# Nanobody substitutions against a putative polyhydroxyalkanoic acid system protein

The nanobody covers a largely helical surface on its target, a bacterial putative polyhydroxyalkanoic acid system protein. Aromatic and leucine side chains lie there alongside polar and charged residues.

Target sequence: MSHIAIHRTHSLPLDQARQAAETLAAQLATRYELSYHWQDDALHFERSGVSGCIELEPGAVRVNVRLGFLLVWQKTWLEQEIHRQMDEVFQQADAV

Starting nanobody: EVQLVESGGGLVQPGGSLTLSCAASGFTVSSYIMAWYRQAPGKKRELVAGIYIDGNTAYDDSVKGRFTISRDNAKNSVYLQMNSLRAEDTAVYYCARYIPVTRLRREDVWGQGTLVTVSS

Co-folded model of the target and the binder:
Amino acid sequence: MSHIAIHRTHSLPLDQARQAAETLAAQLATRYELSYHWQDDALHFERSGVSGCIELEPGAVRVNVRLGFLLVWQKTWLEQEIHRQMDEVFQQADAV
Amino acid sequence: EVQLVESGGGLVQPGGSLTLSCAASGFTVSSYIMAWYRQAPGKKRELVAGIYIDGNTAYDDSVKGRFTISRDNAKNSVYLQMNSLRAEDTAVYYCARYIPVTRLRREDVWGQGTLVTVSS
Repeated sequence: MSHIAIHRTHSLPLDQARQAAETLAAQLATRYELSYHWQDDALHFERSGVSGCIELEPGAVRVNVRLGFLLVWQKTWLEQEIHRQMDEVFQQADAV
Repeated sequence: EVQLVESGGGLVQPGGSLTLSCAASGFTVSSYIMAWYRQAPGKKRELVAGIYIDGNTAYDDSVKGRFTISRDNAKNSVYLQMNSLRAEDTAVYYCARYIPVTRLRREDVWGQGTLVTVSS
């Protein structure tokens, strides 16, 4: 399987970081037809051929995505898309 | 109407061989990424093999060297040749077509499945 791993720091308080993580998961779910659920301090999401999680750490967020081997060539594009959406969601509190 | 119909499943002994067929109607198989999946009892459906539009192939590590995906454009069909079968290959096998939804491709058409049982 192909693997995307992103680790990003942020200045958000924990409650806002959880809200940001759920916003990111909901955006990915709507756009790419994923389902998601919380398990402890992580959001797990999946559909056929795609699975991953958004994990909260003190002052940071970690995103891991696994792609089925037929989607390997889409890895770079999807990684860039996730970075773009993370920029919107985890920076919105700093920009206001 | 877009349809996929799998056939060729059955009971086979370990070490045996089977050829699965996937007949497509309503579209041209060479215009899409086509794939074989399998689902064992109590497990999630998993990708086994795929064939790209350019004819390149890819396989799950558990079946490399034993399974071969191919297509016959004249018959508008996709095949899965399964050799050196093992008990863990027992599953319902499904054929699927991929399409782009936004930019991330996904399966949009599935066949009904064909059961393969590998048992001594």

All structures and binding effects here are computed, so experiments might show something different. Numbering is sequential along each chain, with no antibody scheme. Each candidate is made from the running best, initially the starting nanobody, and compared with it.

## Y52→F

In the binder's CDR2 loop, Y52 rests against target L70 and W73. What happens when phenylalanine keeps the ring but drops the hydroxyl?

Result: Predicted affinity is lower, and the candidate cannot be placed reliably on the target. The hydroxyl may supply a useful polar interaction.

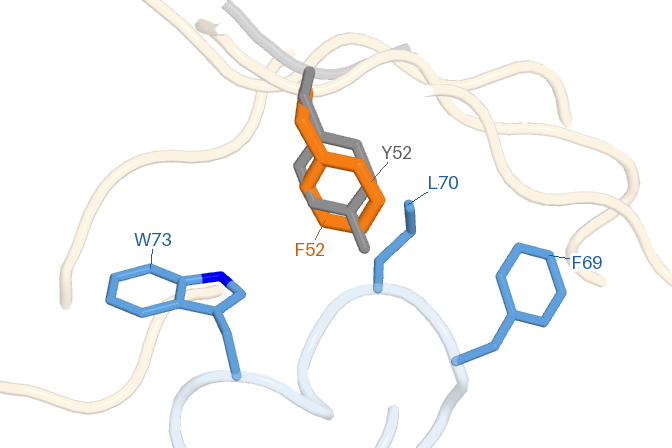
Y52→F, with the old side chain gray, the new one orange, and target F69, L70 and W73 blue. These views use one predicted model apiece and draw its polar contacts as dashes; the text follows the consensus of the predictions, so the two can differ.

## Y59→V, R103→Q and L104→M

Binder Y59, in CDR2, grazes target F69. In CDR3, R103 makes a backbone hydrogen bond to target Q74 and lies against W77, while L104 contacts target Y32, R47, Q74 and W77. How do a smaller valine, a neutral glutamine and a flexible methionine fare?

Result: Together they lower predicted affinity and leave the binding mode uncertain. No single substitution can be blamed.

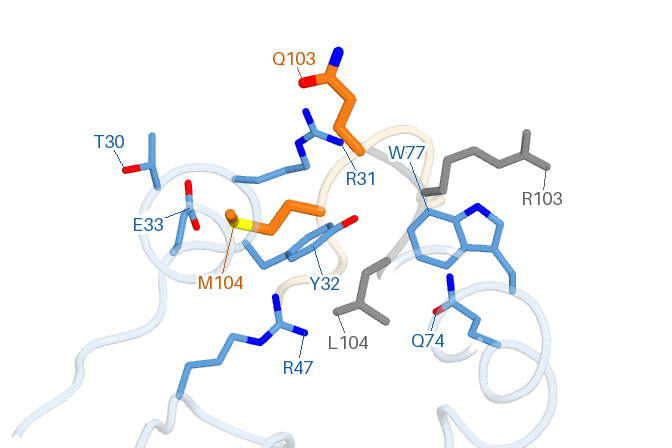
L104→M and R103→Q overlaid on the earlier pose, near target Y32, R47, Q74 and W77.

## G50→Y, L104→E and R105→L

Binder G50, in CDR2, skims target F69 and L70, and binder L104 meets the rings of Y32 and W77. CDR3's R105 forms backbone hydrogen bonds to target R47 and Q74 and leans on W73 and Q74. What follows from enlarging the first, charging the second and neutralizing the third?

Result: Predicted affinity falls, with no dependable bound structure. Crowding at 50 or burial of charge at 104 could contribute, but the effects cannot be separated.

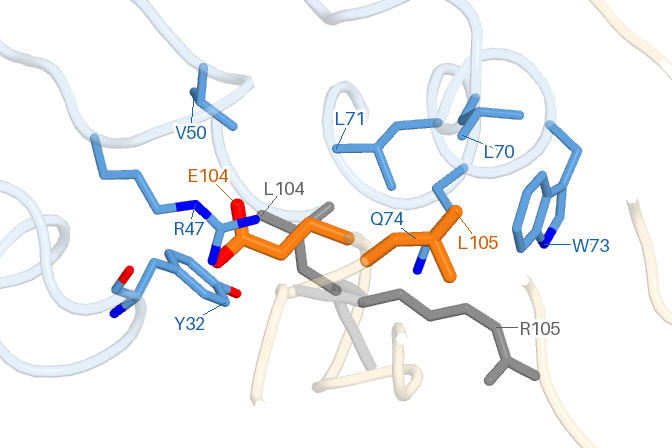
L104→E and R105→L overlaid on the earlier pose, near target Y32, R47, W73 and Q74.

## G50→D, Y59→F and E107→Q

Binder G50 and Y59 both brush target F69, while CDR3's E107 hydrogen-bonds to target S48. What if 50 gains a negative charge, 59 loses its hydroxyl and 107 becomes neutral?

Result: This candidate has lower predicted affinity and no clear placement. Aspartate may suit the nonpolar F69 and L70 poorly, though it is not tested alone.

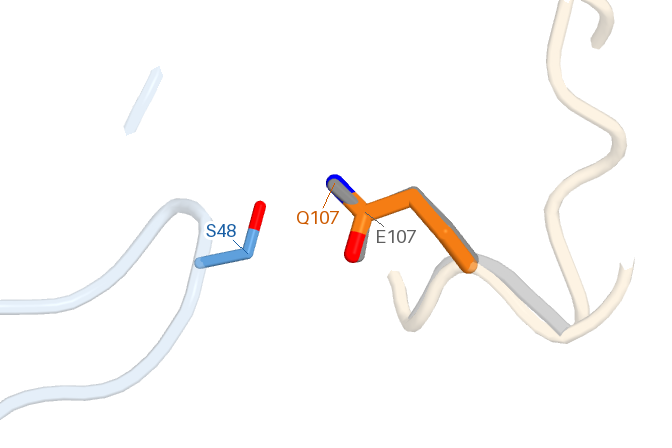
E107→Q overlaid on the earlier pose, beside target S48.

## L104→P

Binder L104 sits among target Y32, R47, Q74 and W77. How does proline do here?

Result: Predicted affinity drops, and the complex is uncertain. Proline has less reach and restricts the backbone, probably spoiling the fit.

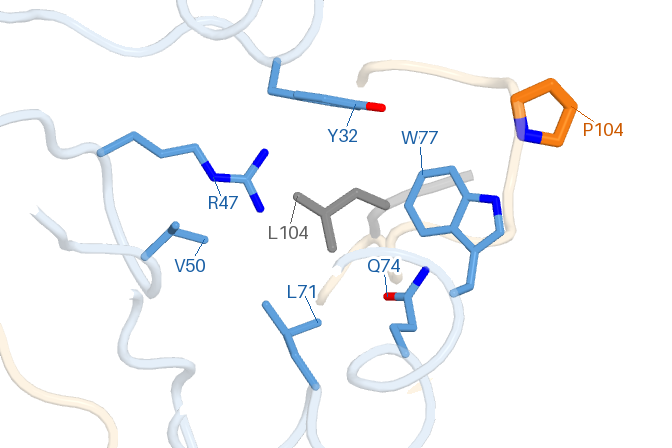
L104→P overlaid on the earlier pose, among target Y32, R47, Q74 and W77.

## Y52→L

Binder Y52 presents an aromatic ring to target L70 and W73. What does an aliphatic leucine do in its place?

Result: Leucine gives lower predicted affinity and no trustworthy pose. Hydrophobicity alone seems insufficient, as with phenylalanine. The starting nanobody remains the running best.

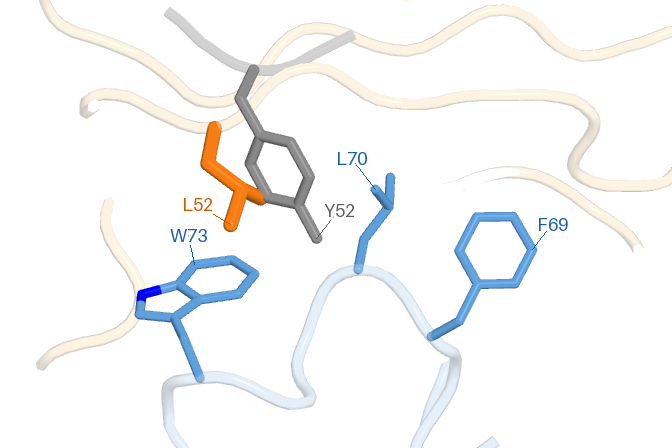
Y52→L beside target F69, L70 and W73.

## Y59→F, T102→G and R103→E

Binder Y59 lightly contacts target F69, as CDR3's T102 does target R31 and Y32. Binder R103 engages Q74 and W77. What comes of trimming the first two and reversing the charge of the third?

Result: Predicted affinity is higher, and all three substitutions carry forward. Their contacts persist, while binder V101 gains packing against target Y32 and E33, and binder R106 loses its packing against E33. The loop may settle differently, but no substitution earns individual credit.

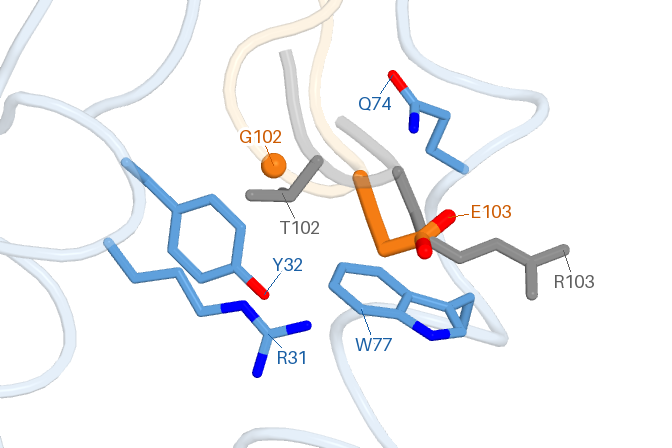
R103→E and T102→G near target R31, Y32, Q74 and W77.

## F59→Y

Binder F59 only just reaches target F69. Does restoring the hydroxyl matter?

Result: Predicted affinity is about the same, so F59 stays. Tyrosine makes equally faint contact, suggesting that the preceding gain comes from position 102, 103 or both.

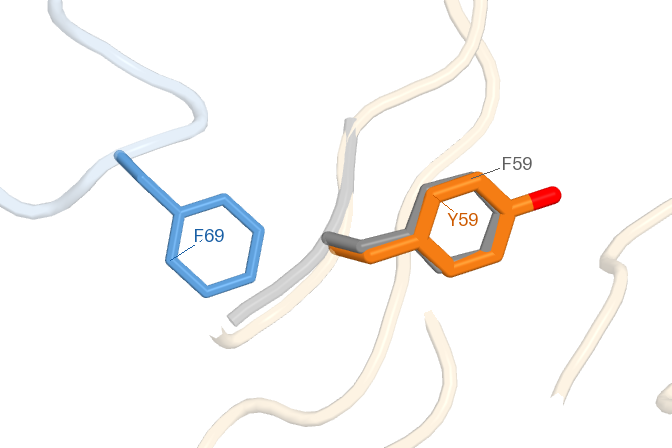
F59→Y beside target F69.

## E103→V

Binder E103 lies against target W77 and has a backbone hydrogen bond to Q74. How does a nonpolar valine compare?

Result: With valine, predicted affinity is lower and no reliable pose emerges. Branching close to the backbone may disfavor the loop shape that supports the hydrogen bond.

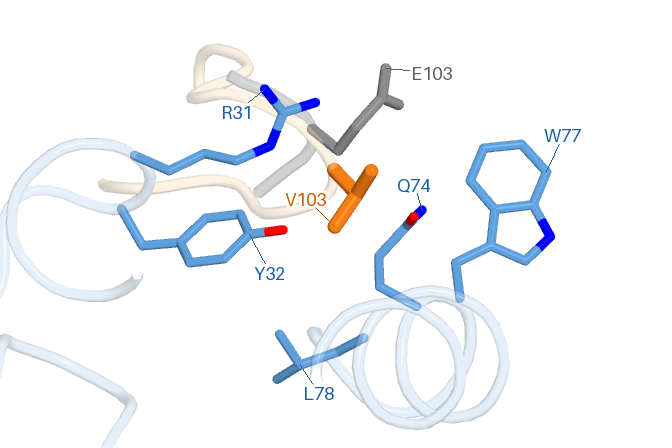
E103→V near target Y32, Q74 and W77.

## R105→Y

Binder R105 contacts target W73 and makes backbone hydrogen bonds to R47 and Q74. What is the effect of exchanging its positive charge for an aromatic ring?

Result: Predicted affinity is much higher, and Y105 joins the running best. It keeps those contacts, while binder R106 gains a hydrogen bond to the backbone of target E33 and approaches the like-charged R47. Tyrosine plausibly fits against W73 better and steadies the loop.

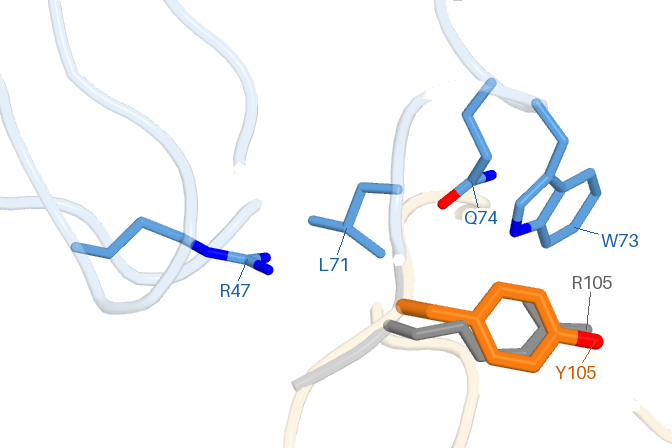
R105→Y among target R47, L71, W73 and Q74.

## Y98→N

Binder Y98, in CDR3, covers target L70 and L71. What happens with a small, polar asparagine?

Result: There is little change in predicted affinity, and Y98 is retained. N98 merely grazes L70. Binder L104 trades target R47 and W77 for L78, binder Y105 loses its W73 packing, and binder E103 meets target Y32 while nearing the like-charged E81. These gains and losses may offset one another.

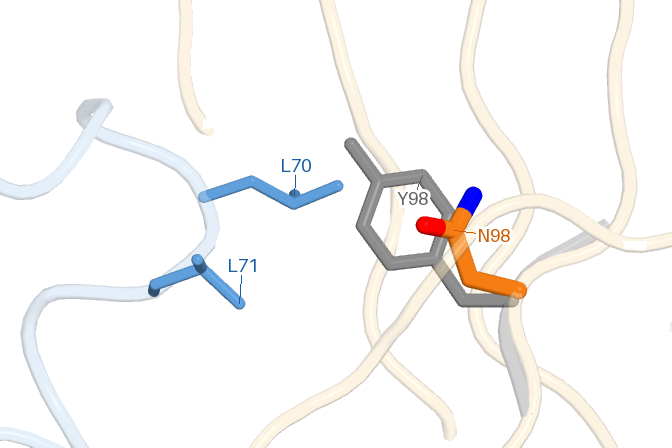
Y98→N beside target L70 and L71.

## F59→V

Binder F59 sits at the fringe of target F69. Does its ring matter?

Result: Predicted affinity holds roughly steady, leaving the running best unchanged. Valine also just brushes F69, so this position appears to contribute little.

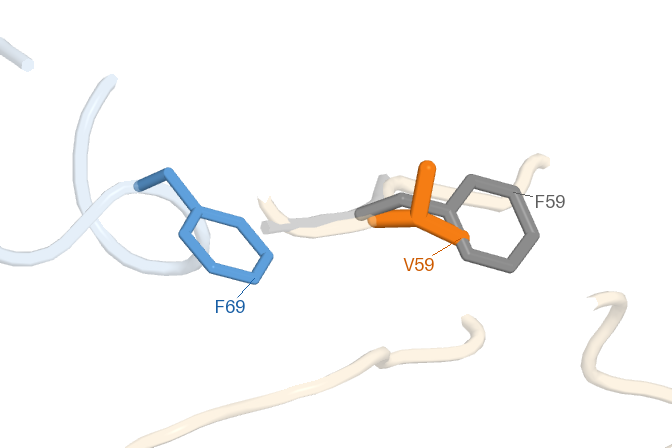
F59→V beside target F69.

## G50→L

Binder G50 has only marginal contact with target L70. What does adding a hydrophobic side chain do?

Result: Predicted affinity is far lower, and the binder has no convincing placement. There is probably too little room, consistent with the candidates carrying tyrosine or aspartate here.

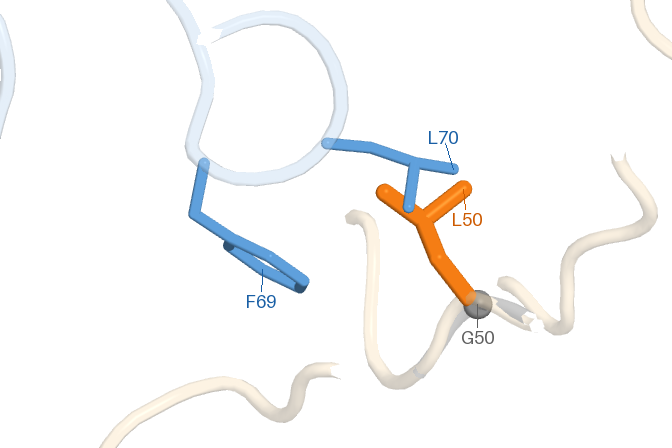
G50→L overlaid on the earlier pose, beside target F69 and L70.

## Y52→V

In the running best, binder Y52 hydrogen-bonds to the backbone of target L70 and nestles against L70 and W73. How does the shorter valine fare?

Result: It lowers predicted affinity, keeping only a faint contact with L70. The three replacements tried here suggest that tyrosine's reach and hydroxyl work together.

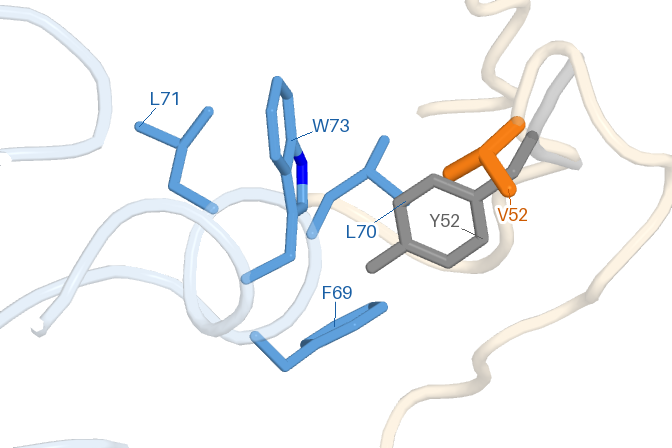
Y52→V near target F69, L70, L71 and W73.

## E103→G

Binder E103 touches target W77 and bonds to Q74 through the backbone. What if its side chain is removed?

Result: Predicted affinity rises, and G103 carries forward. Its W77 packing disappears, but the hydrogen bond remains and binder L104 gains contact with target L78. Backbone freedom may matter more here than side-chain contact, which would also fit the valine result.

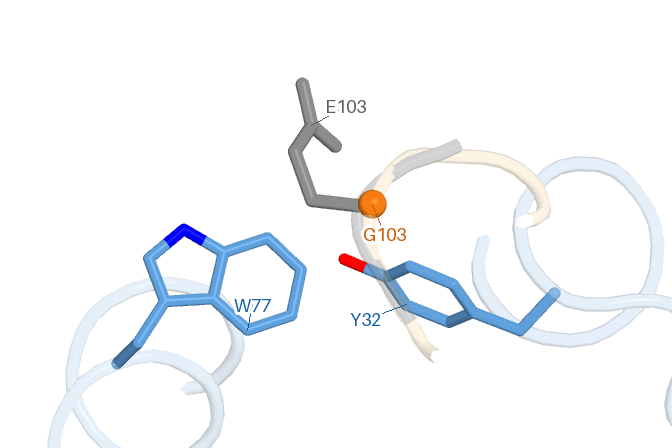
E103→G near target Y32 and W77.

## L104→W

Binder L104 is now surrounded by target Y32, R47, Q74, W77 and L78. How does a large aromatic side chain compare?

Result: Tryptophan sharply lowers predicted affinity and leaves the bound arrangement unresolved. It is probably too bulky for a space that fits leucine.

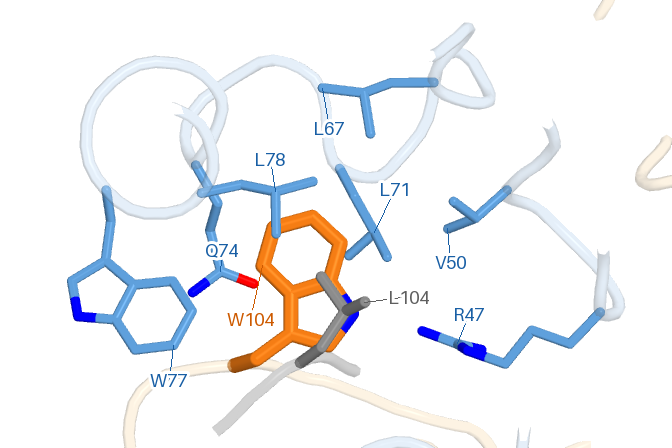
L104→W among target R47, Q74, W77 and L78.

## The final design and what the target wants

The best design overall carries Y59→F, T102→G, R103→G and R105→Y relative to the start, and its predicted affinity is far higher. Its interface is modelled with confidence.

Final nanobody: EVQLVESGGGLVQPGGSLTLSCAASGFTVSSYIMAWYRQAPGKKRELVAGIYIDGNTAFDDSVKGRFTISRDNAKNSVYLQMNSLRAEDTAVYYCARYIPVGGLYREDVWGQGTLVTVSS

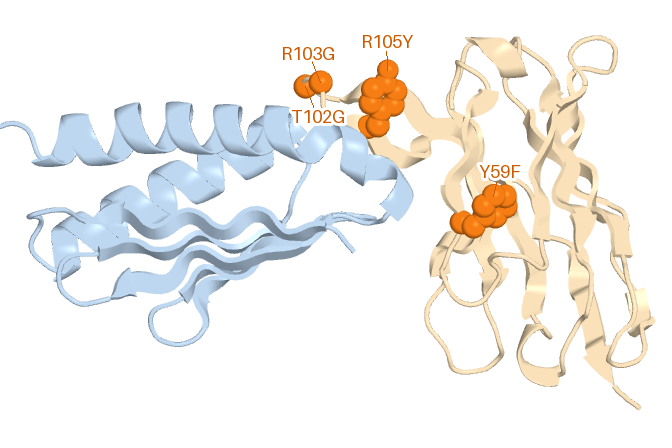
The whole final complex, with the target pale blue, the binder pale orange and side chains that differ from the start as orange spheres.

The predictions favor a CDR3 that places leucine at 104 among target Y32, R47, Q74, W77 and L78, with tyrosine at 105 against W73. Backbone hydrogen bonds from 103 and 105 hold this stretch, and glycine is the preferred residue tried at 103. Glycine at 102 is compatible, though never tested alone. Binder R106 adds a salt bridge to target E33 and binder E107 a hydrogen bond to S48, but neither contribution is isolated.

Around target F69, L70 and W73, the predictions favor glycine at binder position 50 and tyrosine at 52. Position 59 accepts tyrosine, phenylalanine or valine, and 98 tolerates asparagine. They argue against adding bulk at 50, losing the hydroxyl-bearing ring at 52, placing valine at 103, or putting proline or tryptophan at 104.